# Mutating a minibinder against ferrous iron transport protein A

The binder covers an exposed strand edge, a neighbouring helix and nearby loops on ferrous iron transport protein A from Bacteroidota. All structures and binding outcomes here come from computation, not experiment.

Target sequence: MKLSELKYGETASITGLSDQCRGEARRRLLDLGFVRGTIITVQNISPLGNPIAYSLRDTLIALRKEQADKVFVEREVLKNE

Starting binder, 78 residues: EEELEKKKVIIFDFKEFDKEGRSYDPMSVEEAIELLEDLLEEAKEEGDEEEFHAVRFLLSLVKSFENQPKRTLVIFID

Folding the sequences together gives this model.
């Protein structure tokens, strides 16, 4: 699923970046920790739903929907025993 | 080591980034506030309500970030 699909307070694990994310944008996101396995949480959402602030490691990151659409995640689901 | 822990704000203009790979150098919280206030005024003058609210949110985020333990705030403005 896309990072932009997470709701307020939800947590997910990053699985990768879209092929549409290339060049400097890709390098910057990777530098910030947008790599497979990194945990990211929706910390705050603007009144209109865009942009959204995410918490990742030591970094607070505000992405617009267009940027968040390029980040793939797997929602942390605690539907176990 | 204390000076190495200064908070920094990194702002990417994604549209310009795709074209020229342009980003602002890391800046202080105060410098980021000034930049965002300029963008906020621009959005207000243009009547771009969605951009106005987006920038207003980002401005609030920068101010709250100053009081959080995180060391880096990254903003993608486009």
């Amino acid at each position: 699923m896309k990072l932009s699909e997470l709701k307020y307070g939800e947590t997910a694990s990053i699985t990768g970046l879209s092929d549409q994310c290339r060049g400097e944008a890709r390098r910057r996101l990777l530098d910030l920790g947008f790599v497979r396995g990194t945990i990211i949480t929706v910390q705050n959402i603007s009144p209109l739903g865009n942009p959204i602030a995410y918490s990742l490691r030591d970094t607070l990151i505000a992405l617009r929907k267009e940027q968040a659409d390029k980040v793939f995640v797997e929602r942390e689901v605690l539907k176990n025993e | 080591e204390e000076e190495l822990e200064k908070k920094k704000v990194i702002i990417f203009d994604f549209k310009e980034f795709d074209k020229e790979g342009r980003s602002y150098d890391p800046m202080s919280v105060e410098e980021a506030i000034e930049l965002l206030e300029d963008l906020l005024e621009e959005a207000k003058e243009e009547g771009d309500e969605e951009e106005f609210h987006a920038v207003r949110f980002l401005l609030s985020l920068v101010k709250s970030f100053e009081n959080q333990p995180k060391r880096t705030l990254v903003i993608f403005i486009d």

The binder's second strand pairs with the target's backbone at Leu60 and Ala62. Its first strand and first helix meet the target's helix at Ala25 and Arg28, while its third helix lies over the target's Pro51 loop. Each trial mutates the running best, initially this design.

## Trial 1

With F17D, E51Q, Q68K and L73Q, the modelled interface deteriorates, and the mutations are dropped. Binder position 17 leaves target Ala25, and position 51 trades its salt bridge with target Arg64 for a hydrogen bond. Polar Gln73 only grazes target Leu60, where leucine packed. The binder's Lys68 remains peripheral.

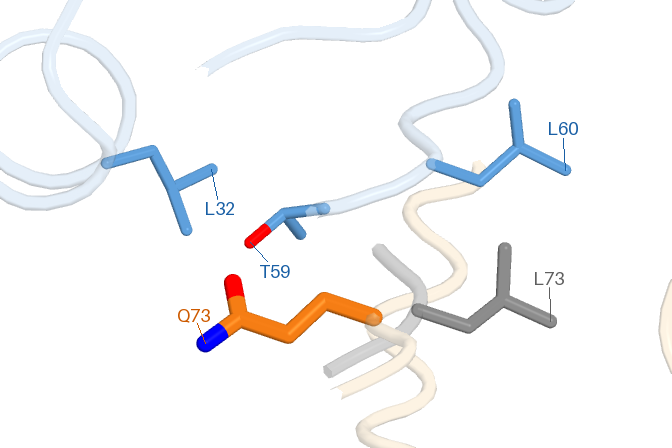
L73Q near target Thr59 and Leu60, with the old side chain gray, the new one orange and target residues blue. Only one of the repeated predictions is pictured each time, with dashes for its possible hydrogen bonds; a bond that most other predictions lack is treated as absent in the text.

## Trial 2

L61A and I75F are predicted to weaken binding and are discarded. In the binder's third helix, Leu61 rests on target Ala53 and Leu60, which alanine is probably too short to cover. New packing between binder Phe75 and target Ala62 does not rescue the pair.

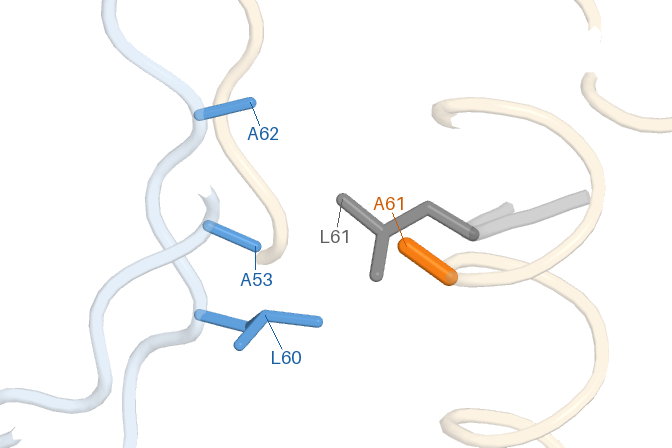
L61A beside target Ala53, Leu60 and Ala62.

## Trial 3

After G21E and L73E, the modelled interface deteriorates, so neither is kept. The binder's Glu21 makes no stable contact. Its Glu73 gives up packing on target Leu60, plausibly because a carboxylate is a poor partner for a nonpolar side chain.

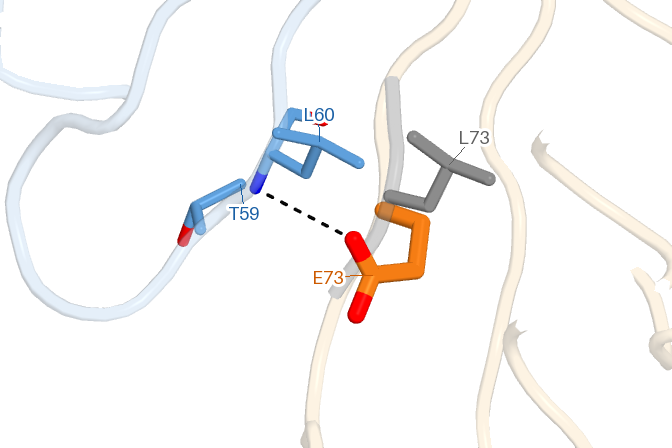
L73E beside target Thr59 and Leu60.

## Trial 4

F12D, F14N, F57V and F76N weaken predicted binding and are set aside. The pose shifts, and binder Asn76 abandons the hydrophobic patch of target Leu29, Leu32, Ile61 and Leu63. Binder Asn14 merely brushes target Ala25, and Val57 retains only target Pro51. Binder Asp12 forms a salt bridge with target Arg28, apparently too little to replace the aromatic packing.

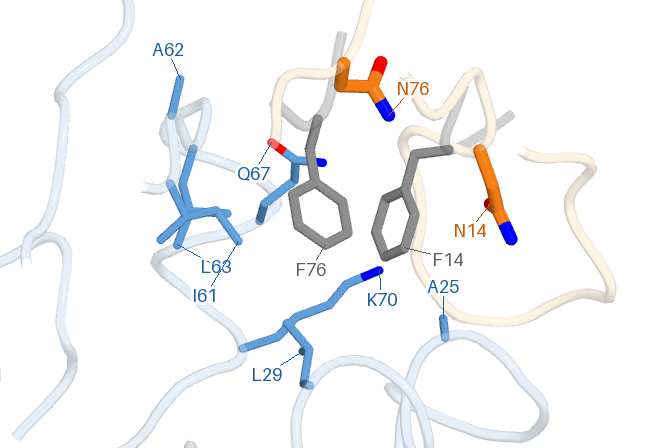
F76N and F14N with target Ala25, Leu29, Ile61, Leu63 and Gln67.

## Trial 5

Combining F12D, A54Q, L61W and V74F makes the modelled interface deteriorate sharply, and all are rejected. The binder adopts a different pose, with Trp61 spread over the target's Pro51 loop and Gln54 on target Leu48. Its Asp12 loses target Arg28, and Phe74 lacks valine's backbone bonds to target Leu60 and Ala62. The bulky rings may not fit the original arrangement.

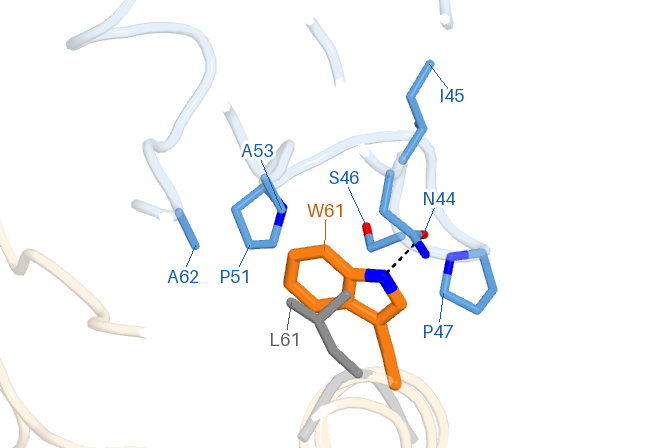
L61W near target Asn44, Pro51 and Ala53, with the old binder laid onto the new pose.

## Trial 6

With K70H and I77L, the modelled interface improves, giving a new running best. In the binder's loop, His70 preserves lysine's hydrogen bond to target Ser55 and its packing on Asp58, Thr59 and Leu60. Binder Leu77 gains a backbone hydrogen bond to target Arg64, and binder Thr72 gains one to target Asp58. These may outweigh the loss of binder Arg71's salt bridge to that aspartate.

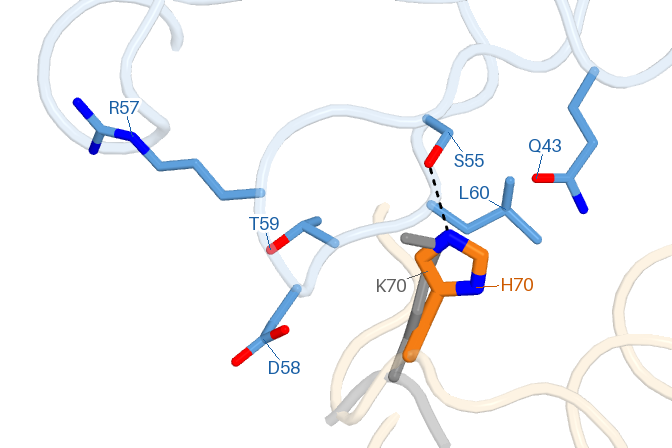
K70H among target Ser55, Asp58, Thr59 and Leu60.

## Trial 7

R71Q and L73A are predicted to weaken binding and are not retained. Binder Gln71 keeps the backbone bond to target Asp58, but Ala73 scarcely reaches target Leu60. Because alanine is nonpolar, the result suggests that size matters here too, although the mutations are not tested separately.

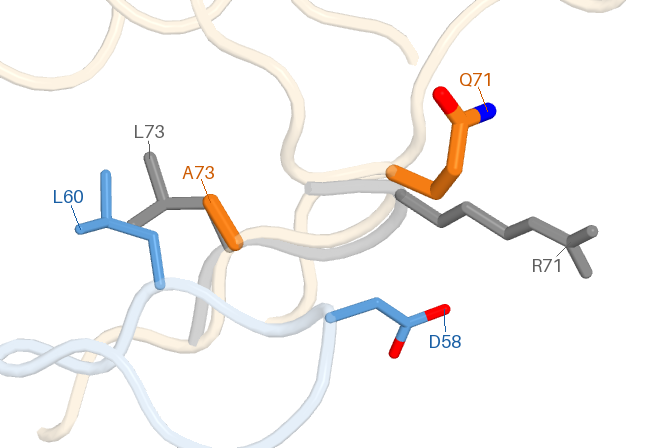
R71Q and L73A beside target Asp58 and Leu60.

## Trial 8

Predicted binding weakens greatly with L61M, L73K, V74I and L77Q, which are discarded. Binder Met61 extends its packing to target Ala62, but the pose shifts and the strand pairing slips. The backbone bond from binder position 74 to target Leu60 passes to Lys73, while Gln77 bonds to target Ala62 instead of Arg64. The binder's Phe12 and Phe14 also lose their packing on the target's helix.

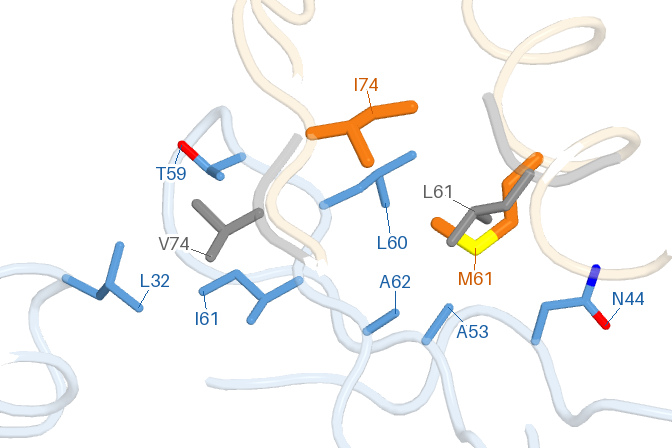
L61M and V74I near target Leu32, Ala53, Leu60 and Ala62.

## Trial 9

F12L, F17A and L77A cause a large deterioration in the modelled interface and are dropped. Binder Leu12 still packs on target Arg28, Ala17 loses a marginal contact with target Glu24, and Ala77 loses the backbone bond to target Arg64. Smaller side chains may support the binder's fold less well, but these contacts hardly explain so large a change.

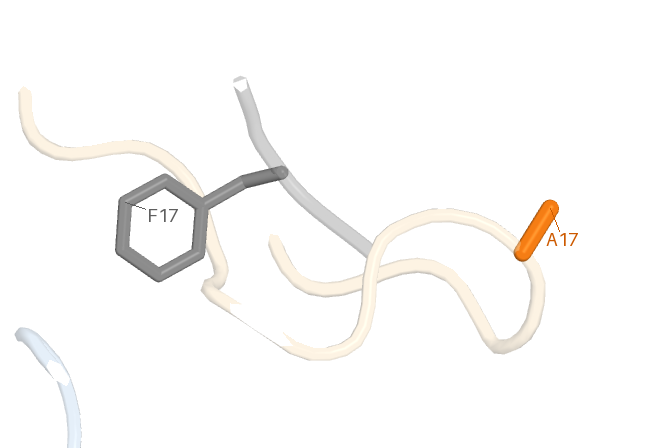
F17A, with the old binder laid onto the new pose and no target residue close enough to draw.

## Trial 10

F17L, L61V and I75A are predicted to weaken binding substantially, so the running best stands. Binder Leu17 now packs on target Glu24, while Phe14 stops doing so, and position 75 remains marginal. Binder Val61, like alanine earlier, seems too short to span target Ala53 and Leu60.

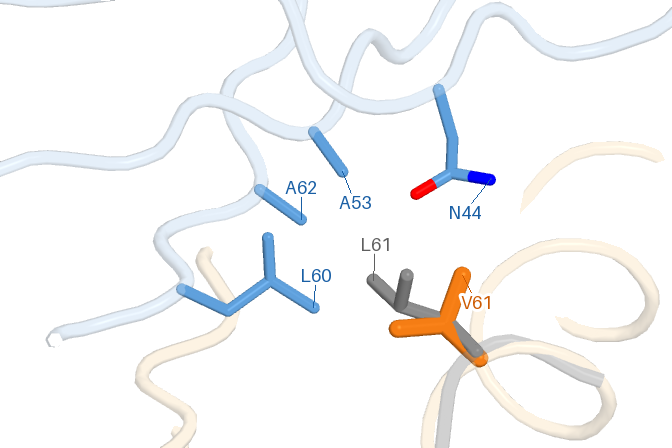
L61V near target Ala53 and Leu60.

## Trial 11

The modelled interface deteriorates with L61F and F65N, and neither is adopted. Binder Phe61 extends its packing to target Ile61 and Ala62, and Asn65 stays against target Leu60. However, the binder's Gln68 and His70 lose their hydrogen bonds to target Gln43 and Ser55, respectively. The extra packing may come at the neighbouring loop's expense.

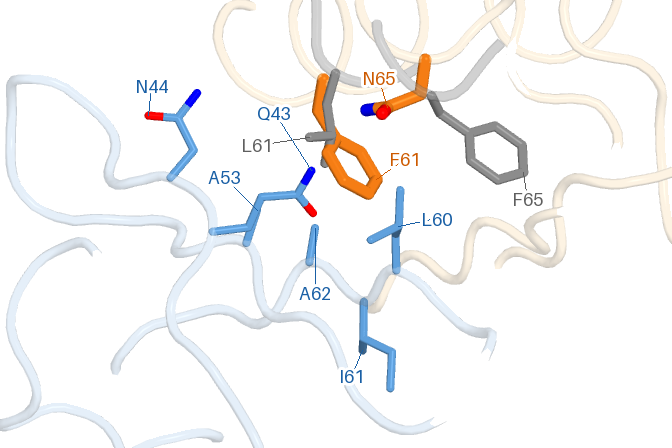
L61F and F65N near target Gln43, Ala53, Leu60 and Ala62.

## Trial 12

E20T, Y24K, E49F and D78N are predicted to strengthen binding and join the running best. The binder's terminal Asn78 keeps a backbone bond to target Gln67 while removing a negative side chain near target Glu66, plausibly easing repulsion. Binder Phe49 grazes target Leu48, and positions 20 and 24 make no lasting contact. Binder Ser23 also gains a hydrogen bond to target Arg28. No single mutation can be credited.

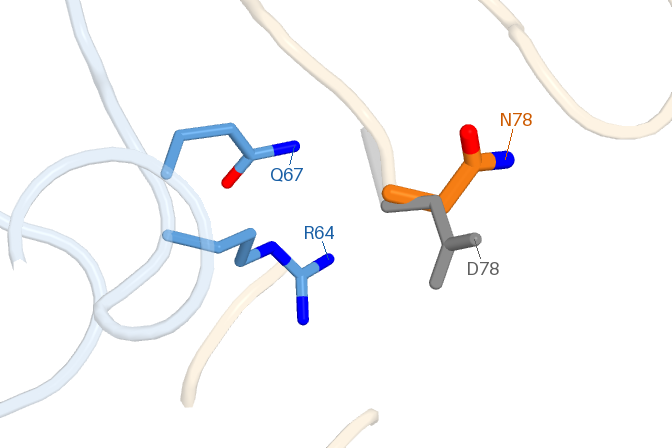
D78N beside target Arg64 and Gln67.

## Trial 13

With F14H, A54P and R71E, predicted binding weakens, and the set is rejected. Binder His14 loses phenylalanine's packing on target Glu24, Ala25 and Arg28. The binder's Pro54 and Glu71 keep the earlier contacts, although proline may strain the third helix and glutamate brings like charge toward target Asp58.

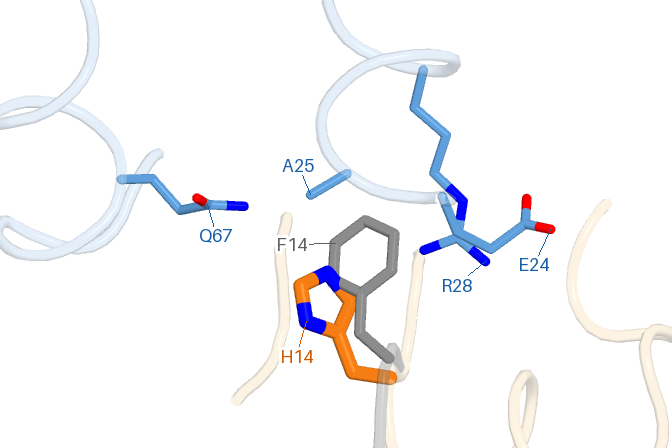
F14H near target Glu24, Ala25 and Arg28.

## Trial 14

F12L, S23Y, L58E and L77K make the modelled interface deteriorate and are not kept. Binder Leu12 stays on target Arg28, but Tyr23 loses serine's hydrogen bond to it. Binder Glu58 exchanges packing on target Pro51 for a salt bridge with target Arg64. Binder Lys77 places a positive charge near the same arginine, possibly offsetting that gain.

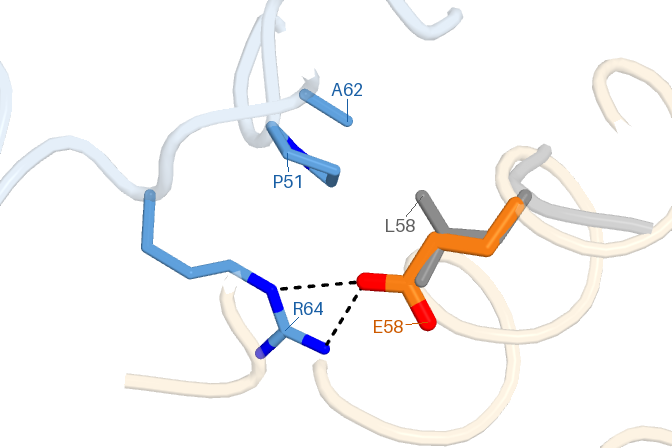
L58E beside target Pro51, Ala62 and Arg64.

## Trial 15

The modelled interface improves with E1S, E2N and R71K, which are carried forward. The binder's Ser1 and Asn2, like the glutamates they replace, make no stable target contact, and Lys71 preserves the backbone bond to target Asp58. Binder Thr72 loses packing on target Thr59. The contacts do not explain the gain.

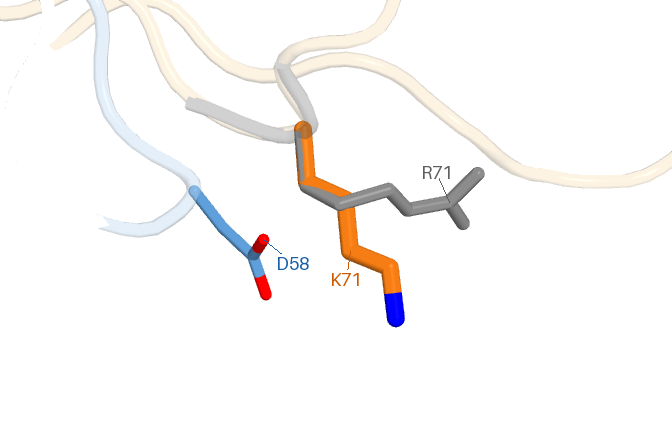
R71K beside target Asp58.

## Trial 16

F12Y and K44R leave predicted binding essentially unchanged, so the running best stays. Binder Tyr12 packs on target Arg28 as phenylalanine does, suggesting that the added hydroxyl is tolerated. Position 44, in the binder's second helix, has no steady target contact before or after.

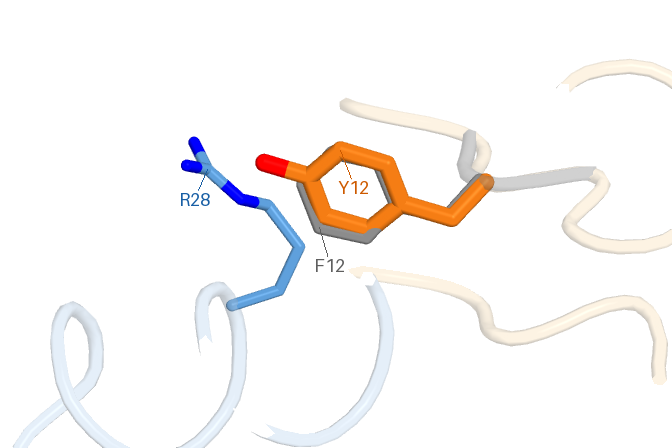
F12Y beside target Arg28.

## The final design

The overall best comes from trial 15 and carries E1S, E2N, E20T, Y24K, E49F, K70H, R71K, I77L and D78N. Its interface is confidently modelled, and it is predicted to bind far more strongly than the starting design.

Final sequence: SNELEKKKVIIFDFKEFDKTGRSKDPMSVEEAIELLEDLLEEAKEEGDFEEFHAVRFLLSLVKSFENQPHKTLVIFLN

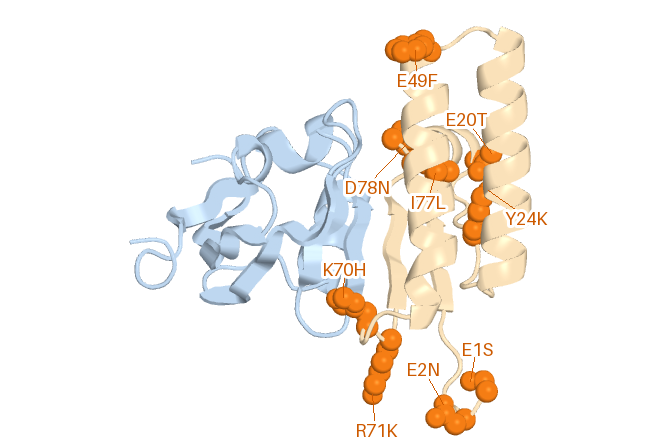
The final complex, with the target pale blue, the binder pale orange and side chains that differ from the start as orange spheres.

## What this target wants

The predictions favor a binder strand paired with target Asp58, Leu60 and Ala62. Compact Val74 and aromatic Phe76 cover the hydrophobic patch around target Leu32, while binder Leu73 rests on target Leu60. In the binder's third helix, the favored residues are Phe57 and Leu58 over target Pro51, medium-sized Leu61 against target Ala53 and Leu60, and acidic Glu51 facing target Arg64. Aromatic rings at binder positions 12 and 14 suit the target's helix around Arg28.

At the rim, the predictions favor binder His70 bonding to target Ser55, with uncharged Leu77 and Asn78 near target Arg64 and Gln67. They disfavor shrinking or enlarging binder Leu61, making position 73 small or polar, adding bulk at 74, and placing like charges together. Because every trial combines mutations, these preferences remain inferences.